Interviewer: The target is a bacterial anti-sigma factor antagonist, with this sequence: MEINITQKDNLQIATIKGDIDSSVASEVTETIVPLVTENAKIILDMTEVEYMSSAGLRILLSTHRQATAKEAKLILVGLSEDIKDTMSVTGFLDFFTVSDSIDDAKKQLEG

The starting nanobody, numbered sequentially along its chain, is: EVQLVESGGGLVQAGGSLRLSCVASGIDMDDDLMAWYRQPPGNERDWVATILGEEPKYADSVKGRFTVSRDNAKNTLYLQMNSLEPEDTATYYCWDLDLWIWGQGTLVTVSS

Co-folded model of the target and the binder:
């Protein structure tokens, strides 16, 4: 599992590659949480994430809560159909703003 | 062997309450995403409630009436069902995301 951060102006893009499970939960949290600053604009690019466990979902929910508290915006990009279906049938998908591509997510963030 | 076993179902009159339990064996449920589903007679399985860590989520049809909770020391997931209606009649199943397993179900019948 790898995470790369690209920052341009007030937009931060975290690109995650590989599975998100309990074995990497601390690394993901320690990398993503600092991105959540006041009025931040954050894209989590999950296009290359094939599997996400309960630990991964907890990280996303925690990040969403922190973003809400700081009036930051968080968009999930590139969720696989399996991950999206899992989030939908468990009722968690509506917590998040999702997009099919980084370009679409940028438009949502800029208005 | 890893198993989920539901219990607590039964016959209850409309307006009544029941508490369902789902006991996990062979594994600790810890912070797993767990959910309750129900299958009304002759219908498909419908989502009822989910818990992730301590965060619950509910279907609109049960909000305010049902409460999902978990006791990790007892390795048990609960569904407290209040103000039951005949439409709540179903077999209730618990489910664990990380294990991708279902229980055998417990029947709830709500009479008018």
């Amino acid at each position: 599992m790898e995470i790369n951060i690209t920052q341009k102006d007030n937009l931060q893009i975290a690109t995650i590659k590989g599975d998100i499970d309990s074995s990497v939960a601390s690394e993901v949290t320690e990398t993503i949480v600092p991105l959540v600053t006041e009025n931040a604009k954050i894209i989590l690019d999950m296009t290359e994430v094939e599997y996400m466990s309960s630990a991964g979902l907890r990280i996303l929910l925690s990040t969403h809560r922190q973003a809400t508290a700081k009036e930051a915006k968080l968009i999930l990009v590139g969720l696989s159909e399996d991950i999206k279906d899992t989030m939908s049938v468990t009722g968690f998908l509506d917590f998040f703003t999702v997009s099919d591509s980084i370009d679409d997510a940028k438009k949502q963030l800029e208005g | 062997e890893v198993q989920l076993v539901e219990s607590g179902g039964g016959l209850v009159q409309a307006g009544g309450s029941l508490r369902l339990s789902c006991v996990a064996s062979g594994i600790d449920m810890d912070d797993d995403l767990m959910a309750w589903y129900r299958q009304p007679p002759g219908n498909e399985r419908d989502w009822v409630a989910t818990i992730l860590g301590e965060e619950p989520k509910y279907a609109d049809s049960v909000k305010g009436r049902f409460t999902v909770s978990r006791d990790n020391a007892k390795n048990t997931l609960y569904l407290q069902m209040n103000s039951l209606e005949p439409e709540d009649t179903a077999t209730y199943y618990c489910w664990d995301l990380d294990l991708w397993i279902w229980g055998q179900g417990t029947l709830v019948t709500v009479s008018s």

Designer: All structures and binding changes here come from computation, not measurement.

Interviewer: Binder Asp31 lies against target Arg58, while binder Asp98 hydrogen-bonds to the backbone and side chain of target Ser54. Determine whether binding rises after D31R+D98S.

Designer: No, predicted binding falls, so the starting design stays as the reference. The mutant has no reliable modelled position. Arginine may be repelled by target Arg58, and serine may not replace aspartate's hydrogen bonds, but the effects can't be separated.

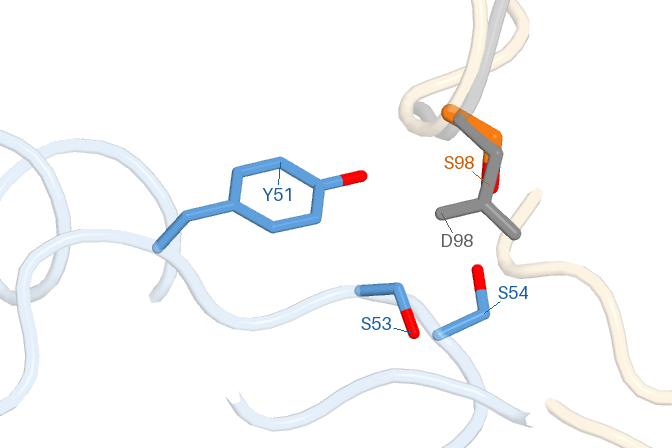
D98S overlaid on the reference pose near target Ser53 and Ser54, with the old side chain gray, the new one orange and target residues blue. Throughout, dashed lines are the polar contacts of just the one model drawn; the discussion ignores those that don't recur across predictions.

Interviewer: In CDR2, Thr50 hydrogen-bonds to the backbone of target Thr90 and touches that residue and Phe92. So if I introduce T50I, does binding go down?

Designer: Yes, it is predicted to drop sharply, and the binder's placement becomes uncertain. Isoleucine has no hydroxyl and is bulkier, so it probably forfeits the hydrogen bond and crowds the target backbone.

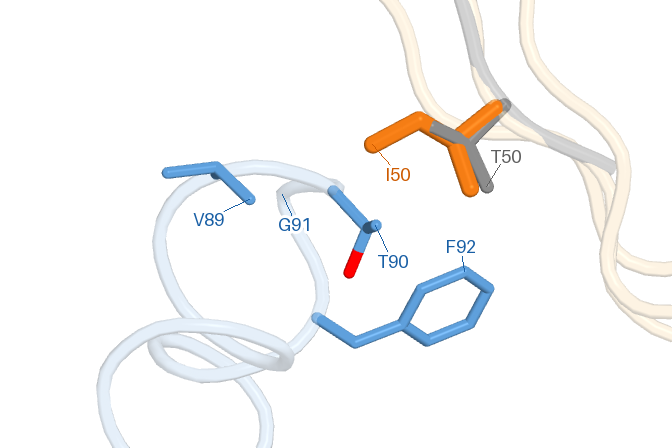
T50I overlaid on the reference pose, with target Val89, Thr90, Gly91 and Phe92.

Interviewer: Back to Asp98, the CDR3 partner of target Ser54. Can D98N be regarded as beneficial for engagement of the target?

Designer: No, it is predicted to be highly detrimental, with no dependable structure to inspect. Asparagine is nearly the same size, but loses the charge and turns an acceptor into a donor. That suggests target Ser54 prefers a carboxylate.

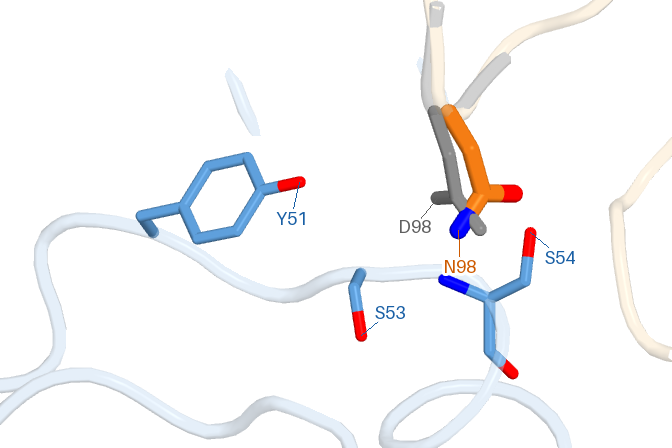
D98N superimposed on the reference pose, beside target Tyr51, Ser53 and Ser54.

Interviewer: Binder Leu52 sits among target Ser54, Leu57, Arg58 and Phe92. Pairing it with Asp98, what's the verdict on L52N+D98E?

Designer: Unfavourable, with much weaker predicted binding. The new contacts are unresolved. Asparagine may be too polar for leucine's largely hydrophobic surroundings, and the longer glutamate may fit target Ser54 less well.

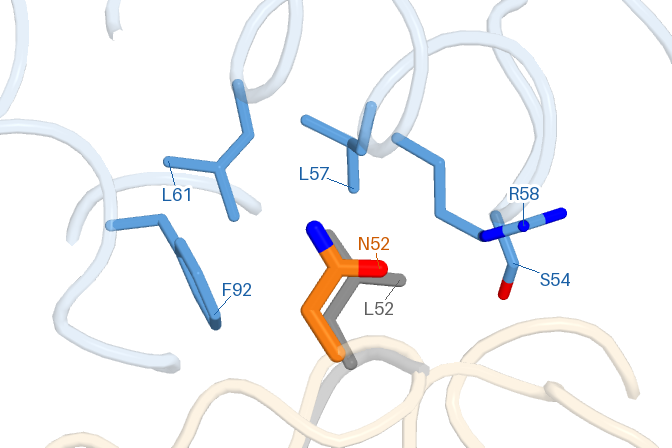
L52N overlaid on the reference pose, among target Ser54, Leu57, Arg58, Leu61 and Phe92.

Interviewer: Binder Thr50 and Leu52 both touch target Phe92. Say whether T50K+L52M raises binding.

Designer: It doesn't; it greatly lowers predicted binding, and no trustworthy arrangement emerges. A long, charged lysine plausibly fits badly where threonine meets the target backbone, though methionine could contribute too.

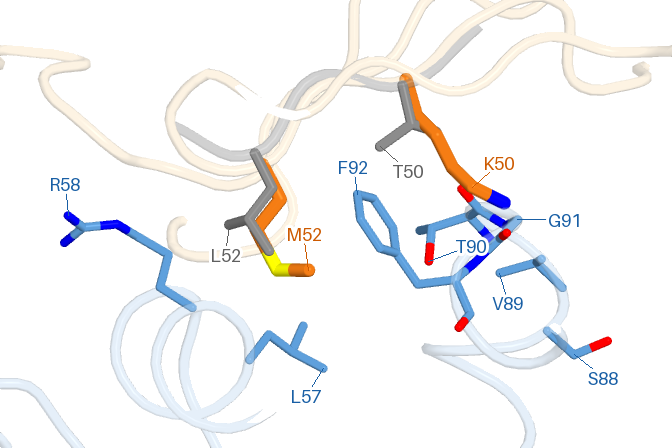
T50K+L52M superimposed on the reference pose, near target Leu57, Arg58, Thr90 and Phe92.

Interviewer: Binder Lys57 forms a salt bridge with target Asp94 and lies along Gly91, Phe92 and Phe95, while binder Thr50 bonds to target Thr90. Determine whether binding rises after T50S+K57N.

Designer: Yes, predicted binding rises, and this mutant becomes the reference. Binder Ser50 keeps the hydrogen bond to target Thr90. Binder Asn57 gives up the salt bridge but bonds to the backbone of target Gly91, still touching both phenylalanines. Short polar side chains seem to suit this stretch of backbone, although neither mutation can be credited alone.

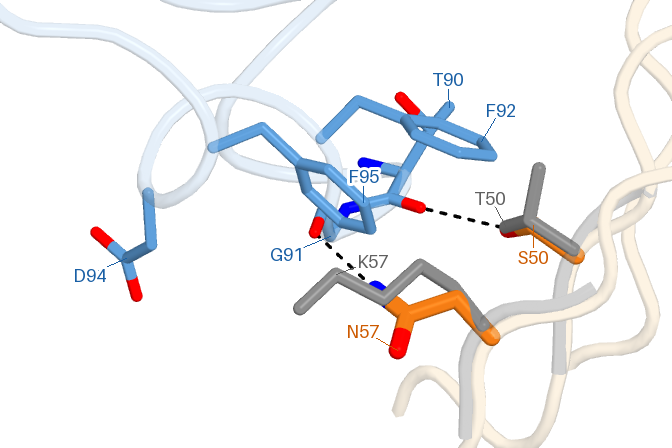
T50S+K57N, with target Thr90, Gly91, Phe92, Asp94 and Phe95.

Interviewer: In CDR3, Leu97 touches target Thr86. So if I introduce L97Y, does binding go down?

Designer: No, it goes up in the prediction, and Tyr97 joins the reference. It keeps target Thr86, reaches Ser53 and Leu57, and hydrogen-bonds to the Met52 backbone. The ring probably fills more space while delivering its hydroxyl to a partner.

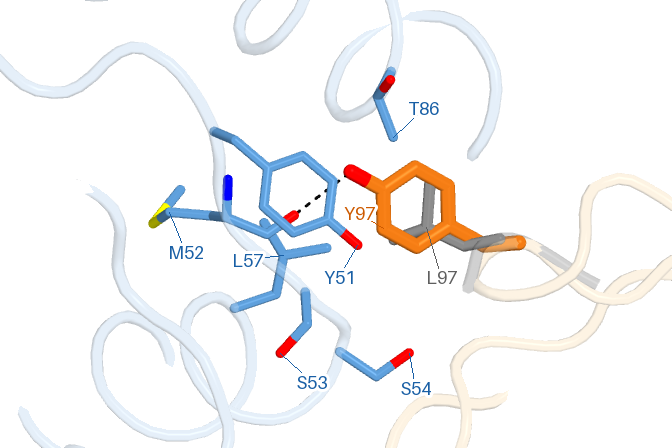
L97Y, with target Met52, Ser53, Leu57 and Thr86.

Interviewer: Binder Ser50 and Tyr97 now bond to the target backbone at Thr90 and Met52 respectively. Can S50T+Y97F be regarded as beneficial?

Designer: No, it is computed to be very detrimental. Threonine makes the same contacts as serine, whereas phenylalanine keeps the ring's packing but loses the bond to target Met52. The missing hydroxyl is the likelier cause, though this pair doesn't isolate it.

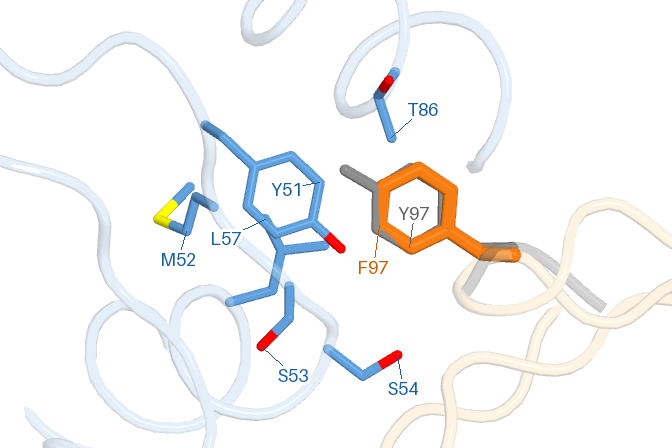
Y97F, beside target Met52, Ser53, Leu57 and Thr86.

Interviewer: In this reference, binder Asp31 forms a salt bridge with target Arg58, and binder Leu52 touches target Leu57, Arg58 and Phe92. What's the verdict on D31L+L52F?

Designer: Unfavourable, with far weaker modelled binding. Binder Leu31 finds no lasting contact, while Phe52 adds target Ser54 and Leu61. Binder Asp32 picks up target Arg58 and Ser54, but binder Leu33 loses its backbone bond to that serine, and Tyr97 loses target Leu57. The larger ring may be displacing its neighbours, or the loss of Asp31 may matter.

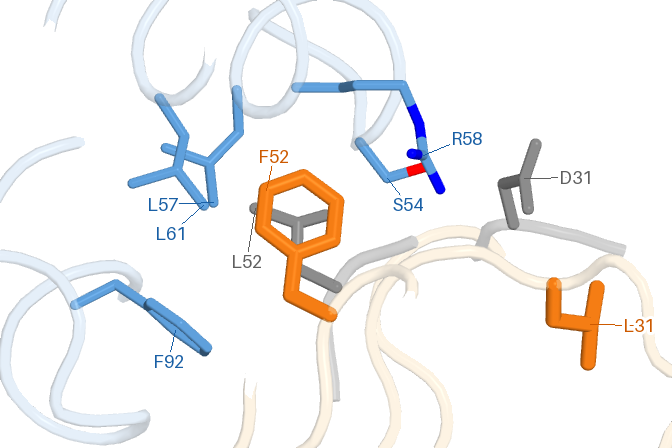
D31L+L52F, with target Ser54, Leu57, Arg58, Leu61 and Phe92.

Interviewer: Binder Asp32 only grazes target Ser54, while binder Glu55 rests on target Leu61 and pairs with the charge of Arg65. Say whether D32T+E55W raises binding.

Designer: It doesn't; predicted binding is lower. Threonine remains peripheral, and tryptophan lies across target Leu61, Ser62 and Arg65 without the salt bridge. The added packing may not repay leaving that arginine without its polar partner.

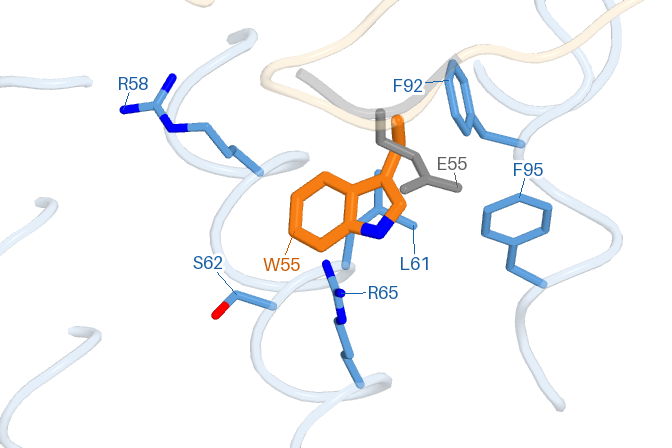
E55W, with target Leu61, Ser62 and Arg65.

Interviewer: Binder Leu33 bonds through its backbone to target Ser54 and nestles against Thr90 and Phe92. Binder Gly53 hardly reaches target Arg58. Determine whether binding rises after L33H+G53E.

Designer: No, it is predicted to fall steeply, and the complex is too uncertain to read contacts from. Polar histidine may suit leucine's hydrophobic spot poorly, but either mutation could be responsible.

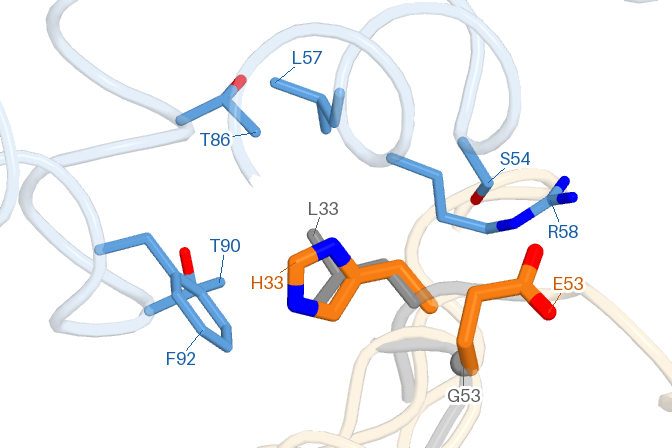
L33H+G53E overlaid on the reference pose, near target Ser54, Arg58, Thr90 and Phe92.

Interviewer: Take binder Gly53 again, at the edge of target Arg58, with Glu55, which meets target Leu61 and Arg65. If I introduce G53E+E55Q, does binding go down?

Designer: No, predicted binding goes up, and both mutations enter the reference. Binder Glu53 forms a salt bridge with target Arg58. Binder Gln55 hydrogen-bonds to target Arg65 and touches Leu61, Phe92 and Phe95. Elsewhere, binder Asn57 gains a bond to the target Thr90 backbone, and binder Asp32 and Leu33 settle against target Ser54 and Leu57 respectively. Giving both arginines a CDR2 partner probably helps. Since Glu53 is accommodated here, histidine looks the likelier problem in L33H+G53E.

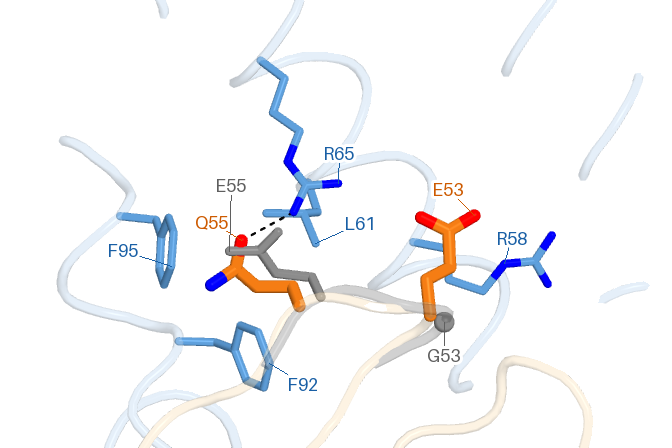
G53E+E55Q, with target Arg58, Leu61, Arg65, Phe92 and Phe95.

Interviewer: Binder Tyr97 still bonds to the backbone of target Met52. Can Y97F alone be regarded as beneficial?

Designer: No, the prediction is strongly detrimental. The ring still touches target Ser53, Leu57 and Thr86, but the Met52 bond disappears, as do the contacts just gained by binder Asp32, Leu33 and Asn57. A bond from binder Tyr37 to the target Val89 backbone doesn't compensate. Only a hydroxyl is removed, so its hydrogen bond appears to be an important anchor.

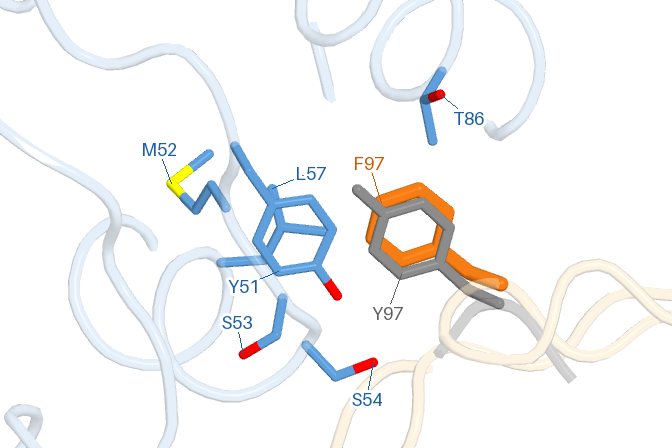
Y97F, among target Tyr51, Met52, Ser53, Ser54, Leu57 and Thr86.

Interviewer: Binder Gln55 and Asn57 cover target Phe92 and Phe95, and bond to target Arg65 and Thr90 respectively. What's the verdict on Q55G+N57A?

Designer: Unfavourable, with much weaker binding expected and no clear docking position. Trimming both side chains presumably removes packing and hydrogen bonds together, and glycine may also loosen CDR2.

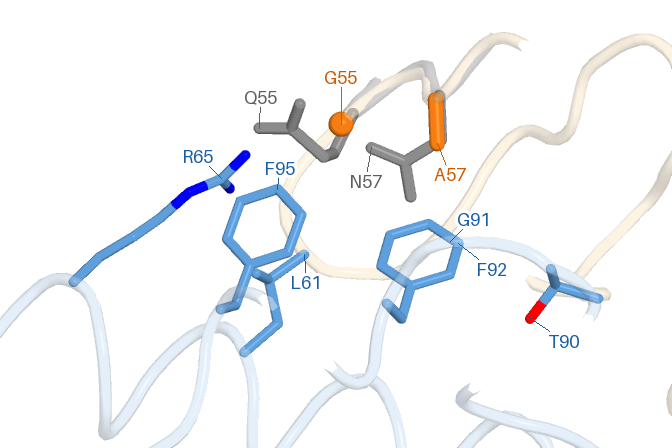
Q55G+N57A superimposed on the reference pose, near target Arg65, Thr90, Phe92 and Phe95.

Interviewer: Besides bonding to target Thr90, binder Asn57 touches target Gly91, Phe92 and Phe95. Say whether N57I raises binding.

Designer: It doesn't; it lowers computed binding. Isoleucine keeps that packing but cannot make the hydrogen bond. Binder Tyr37 and Trp95 gain contacts, while Asp32 and Gln55 lose some. Even beside aromatic rings, this position seems to prefer a side chain that can bond to the target backbone.

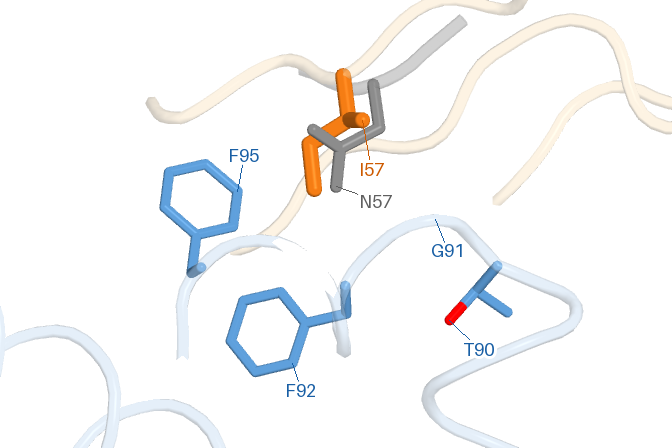
N57I, with target Thr90, Gly91, Phe92 and Phe95.

Interviewer: Binder Leu33 lies against target Leu57, Thr90 and Phe92, and binder Asp98 grips target Ser54. Determine whether binding rises after L33F+D98E.

Designer: No, predicted binding falls a long way. Phenylalanine keeps leucine's contacts, and glutamate keeps the hydrogen bonds but not the packing against target Ser54. Binder Gln55 and Asn57 lose target Phe92, while binder Glu53 gains a salt bridge to target Arg65. Extra bulk may disturb the fit, but the contacts don't fully explain so large a loss.

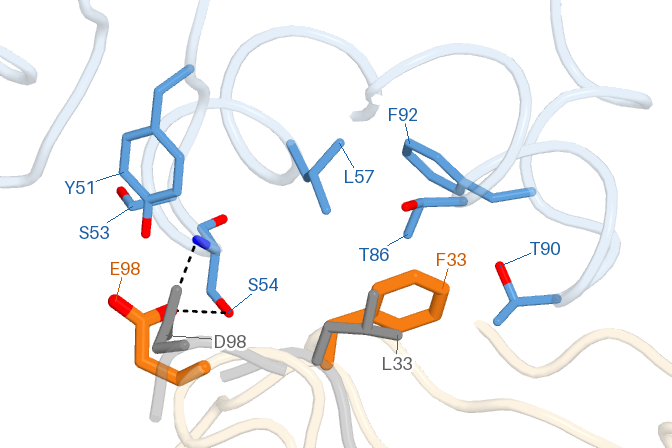
L33F+D98E, with target Ser54, Leu57, Thr90 and Phe92.

Interviewer: Binder Tyr97 spans target Met52, Ser53, Leu57 and Thr86. So if I restore leucine with Y97L, does binding go down?

Designer: Yes, modelled binding drops heavily. Leucine reaches only target Thr86, and binder Asp32 and Trp47 lose touch with target Ser54 and Val89 respectively. This supports the idea that the position needs tyrosine's reach and hydroxyl.

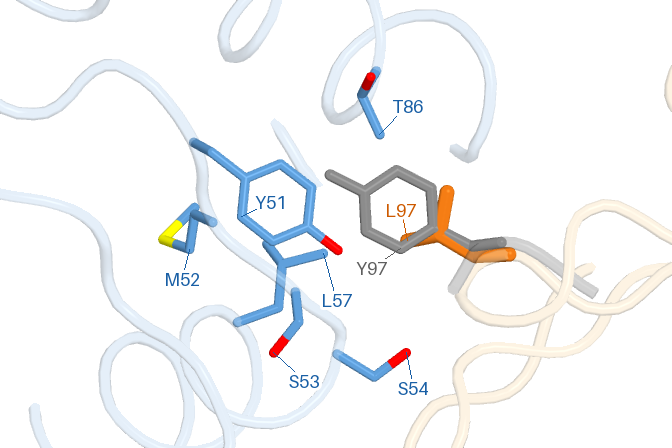
Y97L, with target Met52, Ser53, Leu57 and Thr86.

Interviewer: Which design comes out best overall?

Designer: The one carrying T50S+G53E+E55Q+K57N+L97Y, predicted to bind far better than the start. Its sequence is: EVQLVESGGGLVQAGGSLRLSCVASGIDMDDDLMAWYRQPPGNERDWVASILEEQPNYADSVKGRFTVSRDNAKNTLYLQMNSLEPEDTATYYCWDYDLWIWGQGTLVTVSS

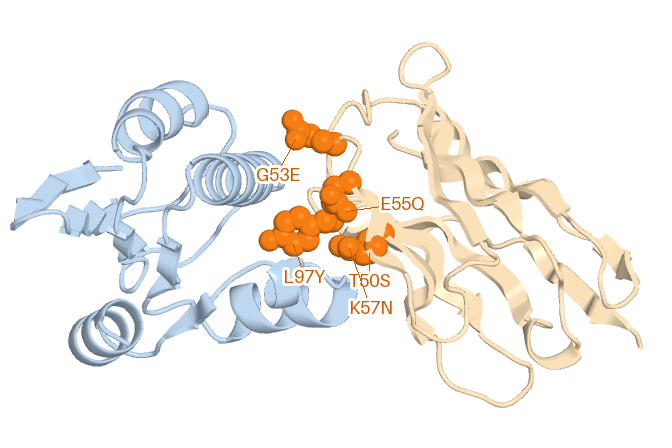
The whole final complex, with the target pale blue, the binder pale orange and the side chains that differ from the start as orange spheres.

Interviewer: What does this target want from a binder?

Designer: The predictions favor hydrogen bonds to its backbone, surrounded by close packing. In CDR3, that means tyrosine at 97 for target Met52 and aspartate at 98 for target Ser54. In CDR2, it means a small hydroxyl side chain at 50 and asparagine at 57, both addressing target Thr90.

They also favor keeping leucines at binder positions 33 and 52, against target Leu57 and Phe92. Glutamate at 53 and glutamine at 55, supported only as a pair, provide partners for target Arg58 and Arg65.

Avoid removing the hydroxyl at 97, neutralizing 98, or putting a purely hydrophobic side chain at 50 or 57. Larger aromatics at 33, 52 and 55 also look unpromising, though that evidence comes only from paired mutations. In these predictions, hydrophobic packing does not make up for a lost hydrogen bond to the target's backbone.